# Refining a minibinder against a Chondrinema litorale macro domain

The starting design is a helical minibinder of 73 residues that rests its first two helices on a largely loop-built surface of its target, a macro domain-containing protein from Chondrinema litorale. All structures and binding effects described here are predicted by computation, and none has been measured.

Target sequence, possibly one domain of the protein: MSKLAIIKGDITEVEVDAIVNSSNTNLLGYANGNGVTATILKKGGGDILKACKQVIIKKGSLLPGEAVLTTAGKLQAKKIIHTVGPIWNDGQSQEEILLTNCYDNALQLAVEHGLSSIAFPNISTGFYKFPIEIAAEIAIGTCQWFLKKEEGKILQKVLIVCHNEANYKQCMLALEKSKH

Starting binder: MSEKEKIKKRNFKLFKKQLSLEAKQMQKALEKGGEFVISDEAIEALELLKQNNPDQREVIEDVIEEYKKLKKQ

Predicted starting complex, target first:
Amino acid sequence: MSKLAIIKGDITEVEVDAIVNSSNTNLLGYANGNGVTATILKKGGGDILKACKQVIIKKGSLLPGEAVLTTAGKLQAKKIIHTVGPIWNDGQSQEEILLTNCYDNALQLAVEHGLSSIAFPNISTGFYKFPIEIAAEIAIGTCQWFLKKEEGKILQKVLIVCHNEANYKQCMLALEKSKH
Amino acid sequence: MSEKEKIKKRNFKLFKKQLSLEAKQMQKALEKGGEFVISDEAIEALELLKQNNPDQREVIEDVIEEYKKLKKQ
Repeated sequence: MSKLAIIKGDITEVEVDAIVNSSNTNLLGYANGNGVTATILKKGGGDILKACKQVIIKKGSLLPGEAVLTTAGKLQAKKIIHTVGPIWNDGQSQEEILLTNCYDNALQLAVEHGLSSIAFPNISTGFYKFPIEIAAEIAIGTCQWFLKKEEGKILQKVLIVCHNEANYKQCMLALEKSKH
Repeated sequence: MSEKEKIKKRNFKLFKKQLSLEAKQMQKALEKGGEFVISDEAIEALELLKQNNPDQREVIEDVIEEYKKLKKQ
């Protein structure tokens, strides 16, 4: 069975060592009732919020493409990896490179902390308007490339957890294309 | 200009652009009458961001004011 899989579901309910939060520069989101960040904070409890505030105090901020690791609070995962996805600006602001960095840096953090499984949401394809087709190709390509590297051998499972059919279809298409 | 200064300047431009785009996207979401809510925690997080990024203080303060206006609506 391939280490990389695509599923539909709620990322806060999957059984992995780390879940990735698609965050913003303040690490707490806009209190969007339906977003990944809002769901993580609601289900995971106040320790996640406290940890995010400490990240800001110690590091200042996250740039798009960067990632940091925190407690998962009450969630089933062991850790949350927060990353700041790019907002799509017609491809004029290096958004494809920045999105690649989100996946690559989150995978690297999981490895560095001895975590063997990780789940990603569809970074930047909702509120941030990244074109779903391009985002799916980046997600699949970056994860596959990382899994081929020596340091990627520790990872036993990488999930792309899609919240809707459009993202799911494009991720499945990207995975099928990569088999060539 | 040194290579270190060039990288710092580029990073500040990227930070400023992302922060401004985040505020604009929130404004658009609220104008559509969606379920978006600007929380006191979001304002507090922006104030903390301002305290820890003094060279970006004016940009962050402009964003804080925009969020406060949107919160009152």

Along binder helix 1, L14 and F15 lie on the target loop around L63 and P64, Q18 and E22 supply hydrogen bonds, and Q25, M26 and A29 gather around target F127. Helix 2 lays L48, L49 and N52 against the target helix that carries K53, I56 and I57. Each mutant is compared with its parent, the best design so far, and substitutions always refer to the binder.

## Helix 2 and the loop leading into it

L46V is predicted to destabilize the complex. Binder L46 only grazes target N26, yet with valine the binder can no longer be placed reliably. So slight a contact does not explain the loss, although the shorter, β-branched valine may suit the helix less well. Leucine stays.

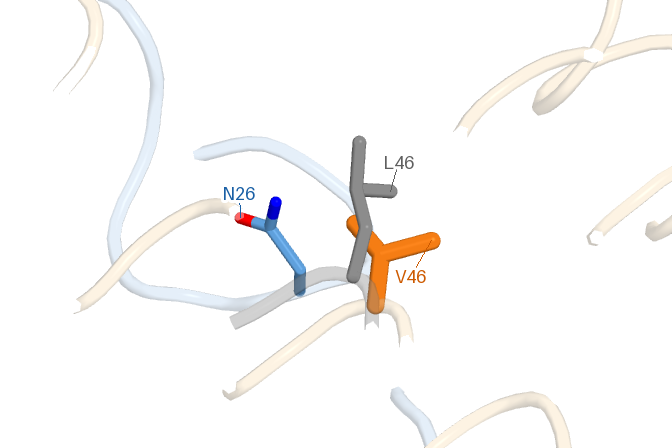
L46V beside target N26, with the old side chain in gray, the new one in orange and target residues in blue. Each close-up shows one of several predicted models, with close polar atoms joined by dashes; the text goes by what most predictions agree on, which may be fewer bonds.

With L49Q, predicted affinity rises. The leucine rests against target I56 and S61, whereas glutamine lies against target N26 and hydrogen-bonds to T25, N26 and S61, including the T25 backbone. An amide can both donate and accept hydrogen bonds, which probably suits this polar patch better than a hydrocarbon does. Although binder E22 loses its bonds to target T25, the mutant becomes the parent.

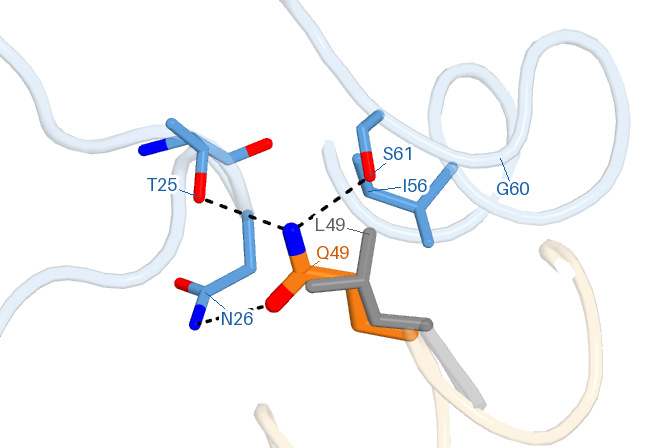
L49Q among target T25, N26, I56, G60 and S61.

S39P, in the loop before helix 2, lowers predicted affinity sharply. Serine brushes target Y30, and proline adds only a faint contact with target L28. Farther away, binder E22 regains its bonds to target T25, but binder Q49, N52 and N53 lose interactions with target N26, I57 and G60, respectively. Proline's rigid backbone may shift the way helix 2 is presented. The parent keeps serine.

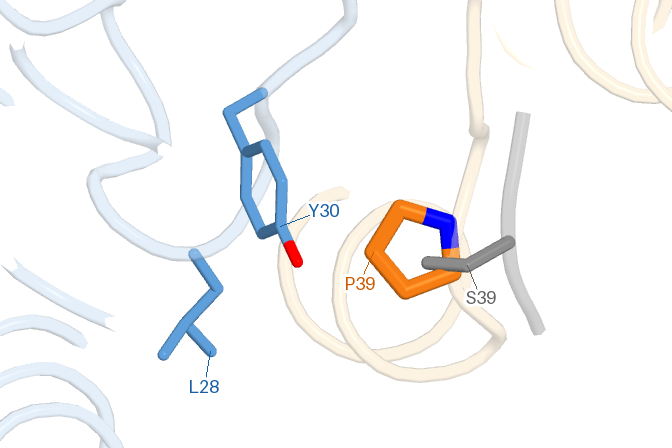
S39P near target L28 and Y30, with the old binder laid onto the new pose.

## Along the two contact helices

K17Q and L48F together are predicted to stabilize the complex greatly. In helix 1, the parent's K17 only skims target N89 and S93, while glutamine hydrogen-bonds to S93. In helix 2, phenylalanine keeps the leucine's contacts with target K53 and I56 and extends to L28 and I57, plausibly covering more nonpolar surface. Binder Q49 gives up its bond to the target T25 backbone. Neither substitution is tested alone, so the credit cannot be divided, and both are carried forward.

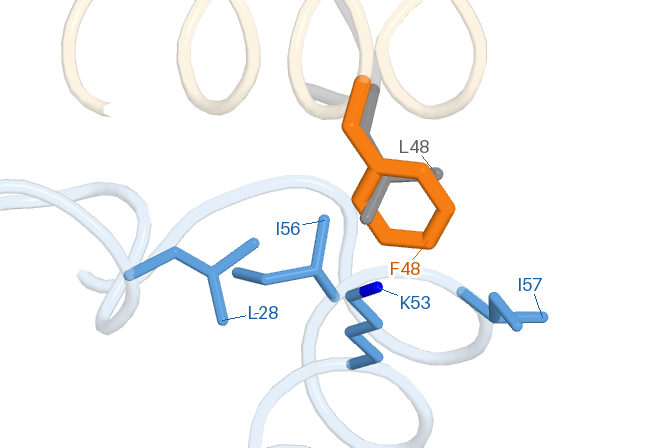
L48F with target L28, K53, I56 and I57.

The helix 1 substitution L19M raises predicted affinity. Both leucine and methionine make only glancing contact with target T25, so the direct contact offers no explanation. Elsewhere, binder Q25 and N53 gain hydrogen bonds to the backbones of target F127 and S61, respectively, and binder Q56 in helix 3 also bonds to S61, while binder Q18 loses touch with target T25. Methionine may let the binder settle a little differently. It joins the parent.

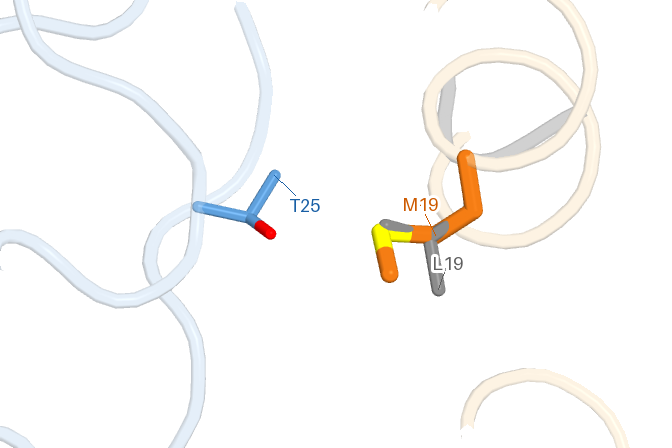
L19M next to target T25.

## The polar middle of the interface

Predicted affinity falls steeply when E22R is combined with N53L. In the parent, E22 lies against target Y30, I87 and Y128 and hydrogen-bonds to Y128, while N53, in the loop after helix 2, touches target G60 and bonds to the S61 backbone. The mutant has no dependable bound arrangement. Arginine reverses a charge and leucine removes a polar group, so either could be responsible, and neither is kept.

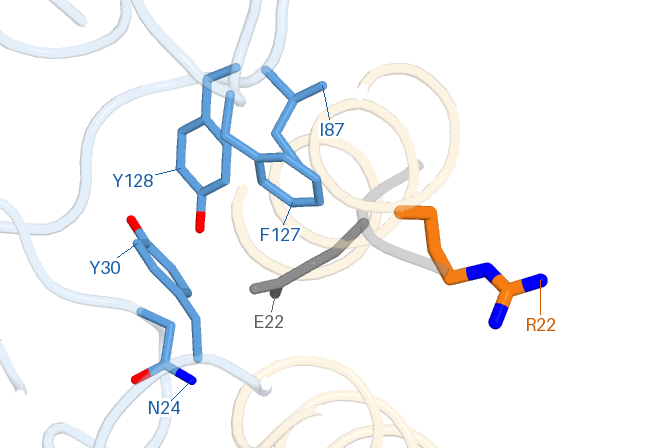
E22R laid onto the parent's pose, with target N24, Y30, I87, F127 and Y128.

Pairing L14M with Q49E is predicted to destabilize the complex severely. Binder L14 normally sits against target P64 and L98, and Q49 bonds to target T25, N26 and S61, but the mutant's position is uncertain. Glutamate has nearly the shape of glutamine, yet it carries a charge and cannot donate side-chain hydrogen bonds. That is a plausible cause, though methionine may contribute. The parent is unchanged.

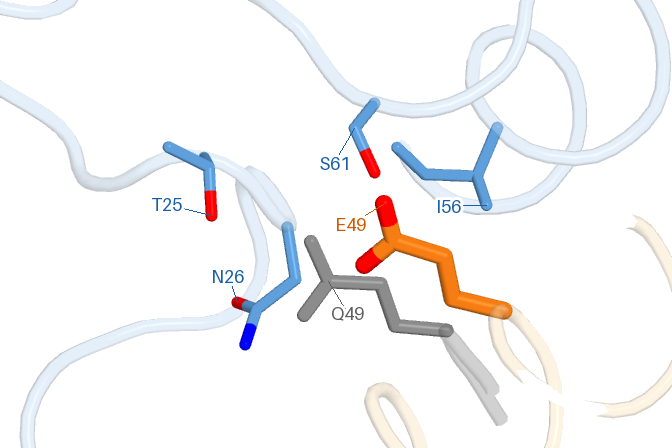
Q49E superposed on the parent's pose, with target T25, N26, I56 and S61.

V37L with Q49T brings a large fall in predicted affinity. The binder's loop residue V37 makes only light contact with target A31 and N32, and no reliable placement emerges for the mutant. Threonine is polar but may be too short to reach glutamine's partners. Its effect cannot be separated from that of the larger leucine, and both are dropped.

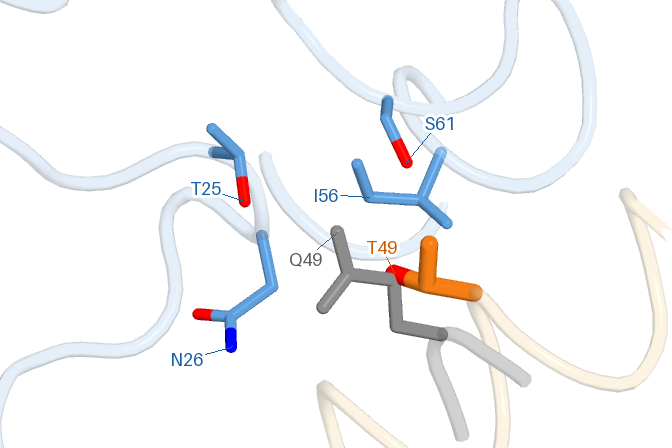
Q49T laid onto the parent's pose, beside target T25, N26, I56 and S61.

On its own, E22Y is predicted to destabilize the complex strongly. Glutamate fits among target Y30, I87 and Y128 and can accept a hydrogen bond from the Y128 hydroxyl, whereas the tyrosine mutant cannot be positioned with confidence. This single change shows that position 22 is sensitive, perhaps because a bulky ring cannot reproduce the carboxylate's fit. E22 remains.

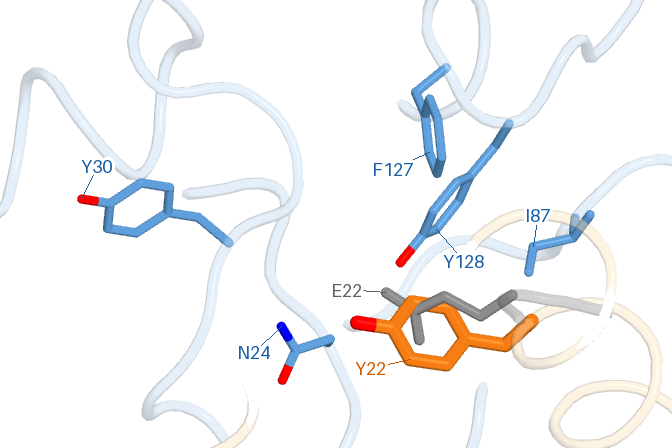
E22Y with target N24, Y30, I87, F127 and Y128.

The double mutant Q18F and Q49L has far lower predicted affinity than its parent. Phenylalanine at 18 keeps contact with target P64 and I87 and spreads to N24, T25, V84 and Y128, but forfeits the bond to the G85 backbone. Leucine at 49 makes only faint contacts, and binder L14 slips from target P64 and L98 to L63. Leucine has already proved less favorable at 49, so phenylalanine's share is unclear, but its wider contact does not rescue the pair. Both glutamines stay.

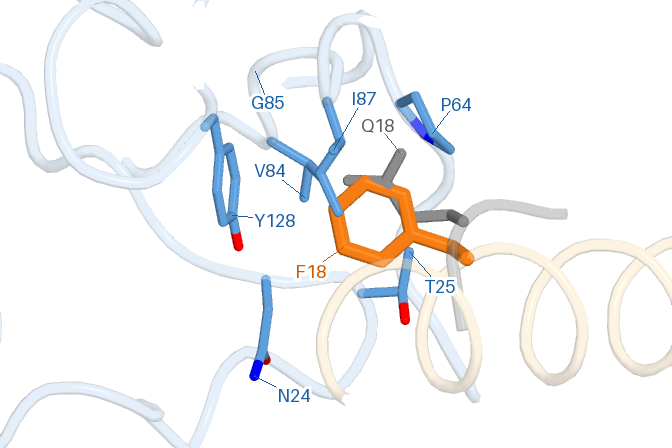
Q18F surrounded by target N24, T25, P64, V84, G85, I87 and Y128.

## Helix 1 and its neighbours across the interface

Introducing L21Y and M26I lowers predicted affinity. Tyrosine retains the leucine's contacts with target I87 and N89 and adds hydrogen bonds to N89 and S93, while isoleucine meets target A31 and F127 as methionine does. However, binder Q17, E22 and Q25 lose their respective bonds to target S93, Y128 and F127. The new bonds appear to come at the expense of existing ones, and the pair is set aside.

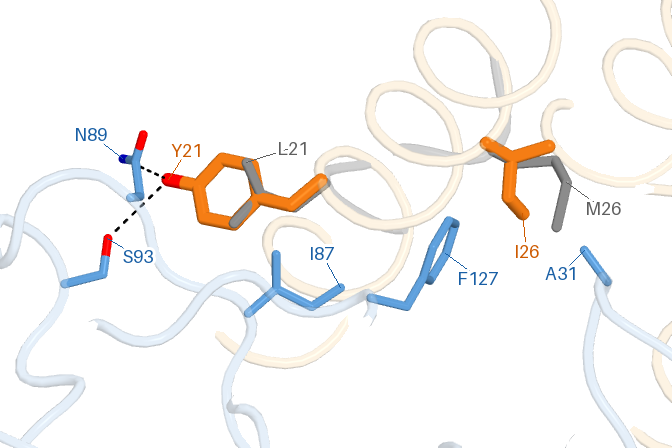
L21Y and M26I with target A31, I87, N89, S93 and F127.

For Q17S plus Q49F, the prediction is a much less stable complex. Serine loses the bond to target S93 and finds no lasting partner. Phenylalanine lies against target T25, N26, I56 and S61 but cannot replace glutamine's hydrogen bonds, and binder N53 and Q56 also lose theirs to target S61. These losses probably outweigh the bonds gained elsewhere, to target T25 and G60. Neither substitution is retained.

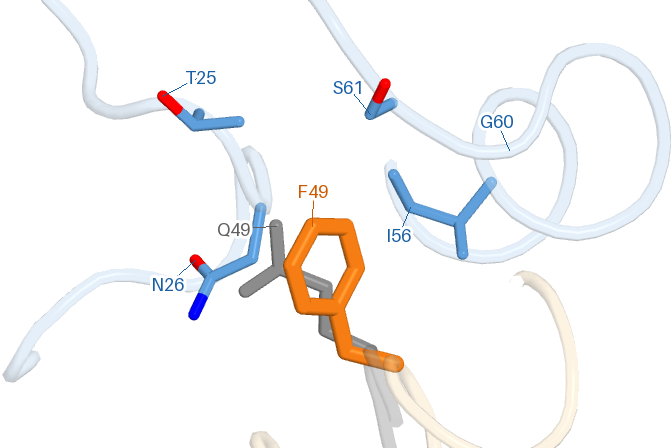
Q49F among target T25, N26, I56, G60 and S61.

When Q18I accompanies Q56S, predicted affinity drops a long way. Binder Q18 normally rests on target P64 and I87 and bonds to the G85 backbone, while binder Q56 bonds to target S61. The mutant yields no trustworthy bound structure. Isoleucine lacks the amide and serine may lack the reach, so either could matter. The parent stands.

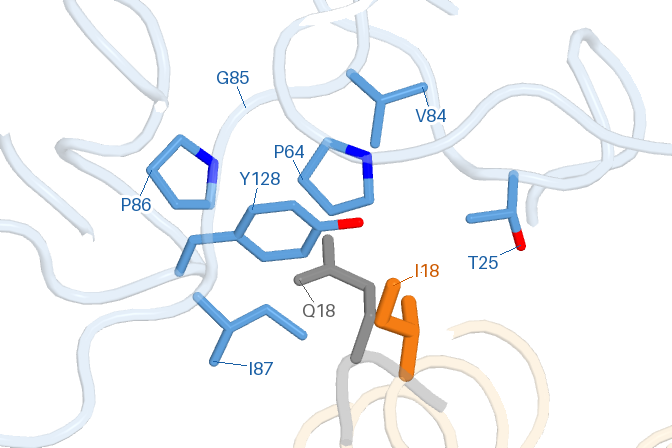
Q18I with target T25, P64, V84, G85, P86, I87 and Y128.

## The binder's loops

N53H is predicted to destabilize the complex substantially. Asparagine bonds to the backbone of target S61, whereas histidine bonds to the backbones of target I56, I57 and G60. Meanwhile, binder F15 loses contact with target T25 and L63, and binder L21 with target N89, although other helix 1 contacts form. Accommodating the ring may move the whole binder into a poorer position. Asparagine is kept.

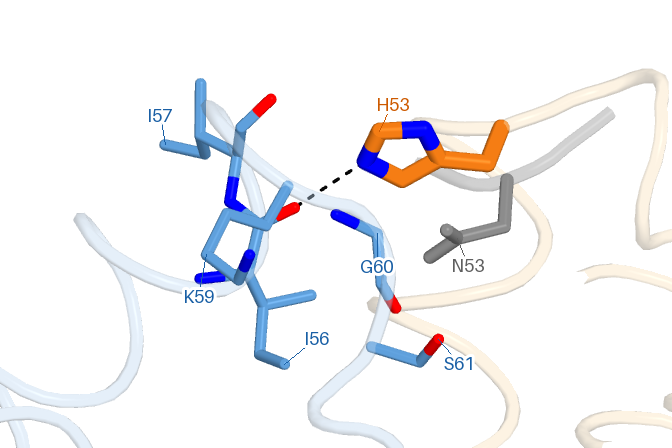
N53H beside target I56, I57, K59, G60 and S61.

F36K leaves predicted affinity about where it was. Lysine lies against target N32 and F127 just as phenylalanine does, which suggests that its methylene chain can stand in for the ring. With no clear gain, the parent retains F36.

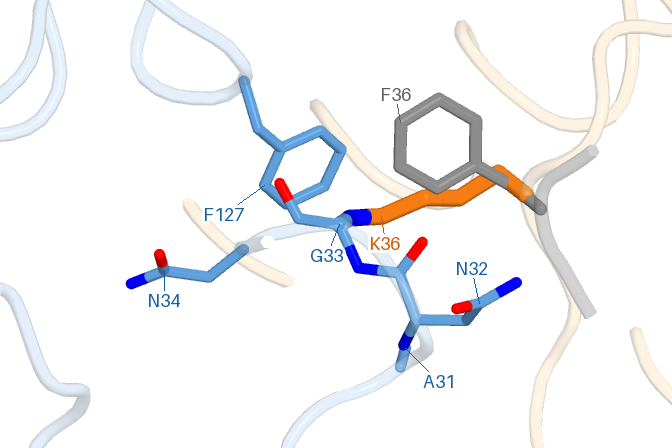
F36K with target A31, N32, G33, N34 and F127.

## The whole interface

The best design carries K17Q, L19M, L48F and L49Q. It is predicted to bind far more favorably than the starting design, and its interface is modelled with confidence.

Final binder: MSEKEKIKKRNFKLFKQQMSLEAKQMQKALEKGGEFVISDEAIEALEFQKQNNPDQREVIEDVIEEYKKLKKQ

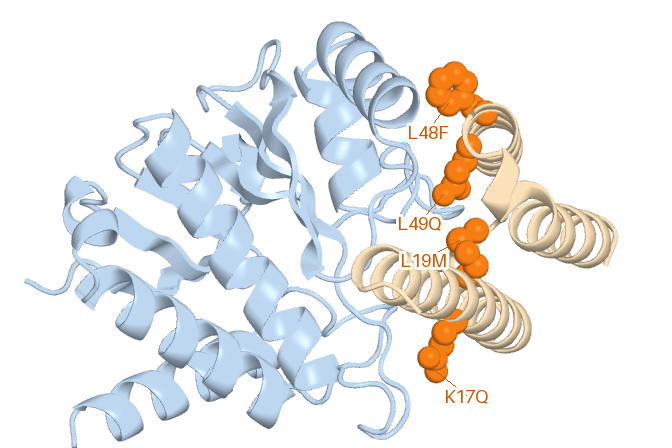
The final complex, with the target in pale blue, the binder in pale orange and side chains that differ from the start as orange spheres.

The predictions favor a binder with well-fitted polar side chains in the middle of the interface. Single substitutions give the clearest support to glutamine at 49, facing target T25, N26 and S61, to glutamate at 22, facing target Y128, and to asparagine at 53, facing the target S61 backbone. Glutamine at 18, bonded to target G85, also appears worth keeping, although it is changed only in double mutants.

Around these, the favored design uses nonpolar side chains: binder L14 and F15 near target L63 and P64, binder L21 on target I87, and binder M26 and A29 on target F127. Phenylalanine at 48, over target I56 and I57, and glutamine at 17, beside target S93, are favored as a pair. Position 36 accepts either phenylalanine or lysine.

The predictions argue against tyrosine at 22, histidine at 53 and giving up the amide at 49, even where a replacement offers fresh contacts. They also call for care at positions that hardly meet the target, preferring methionine to leucine at 19 and disfavoring proline at 39 and valine at 46.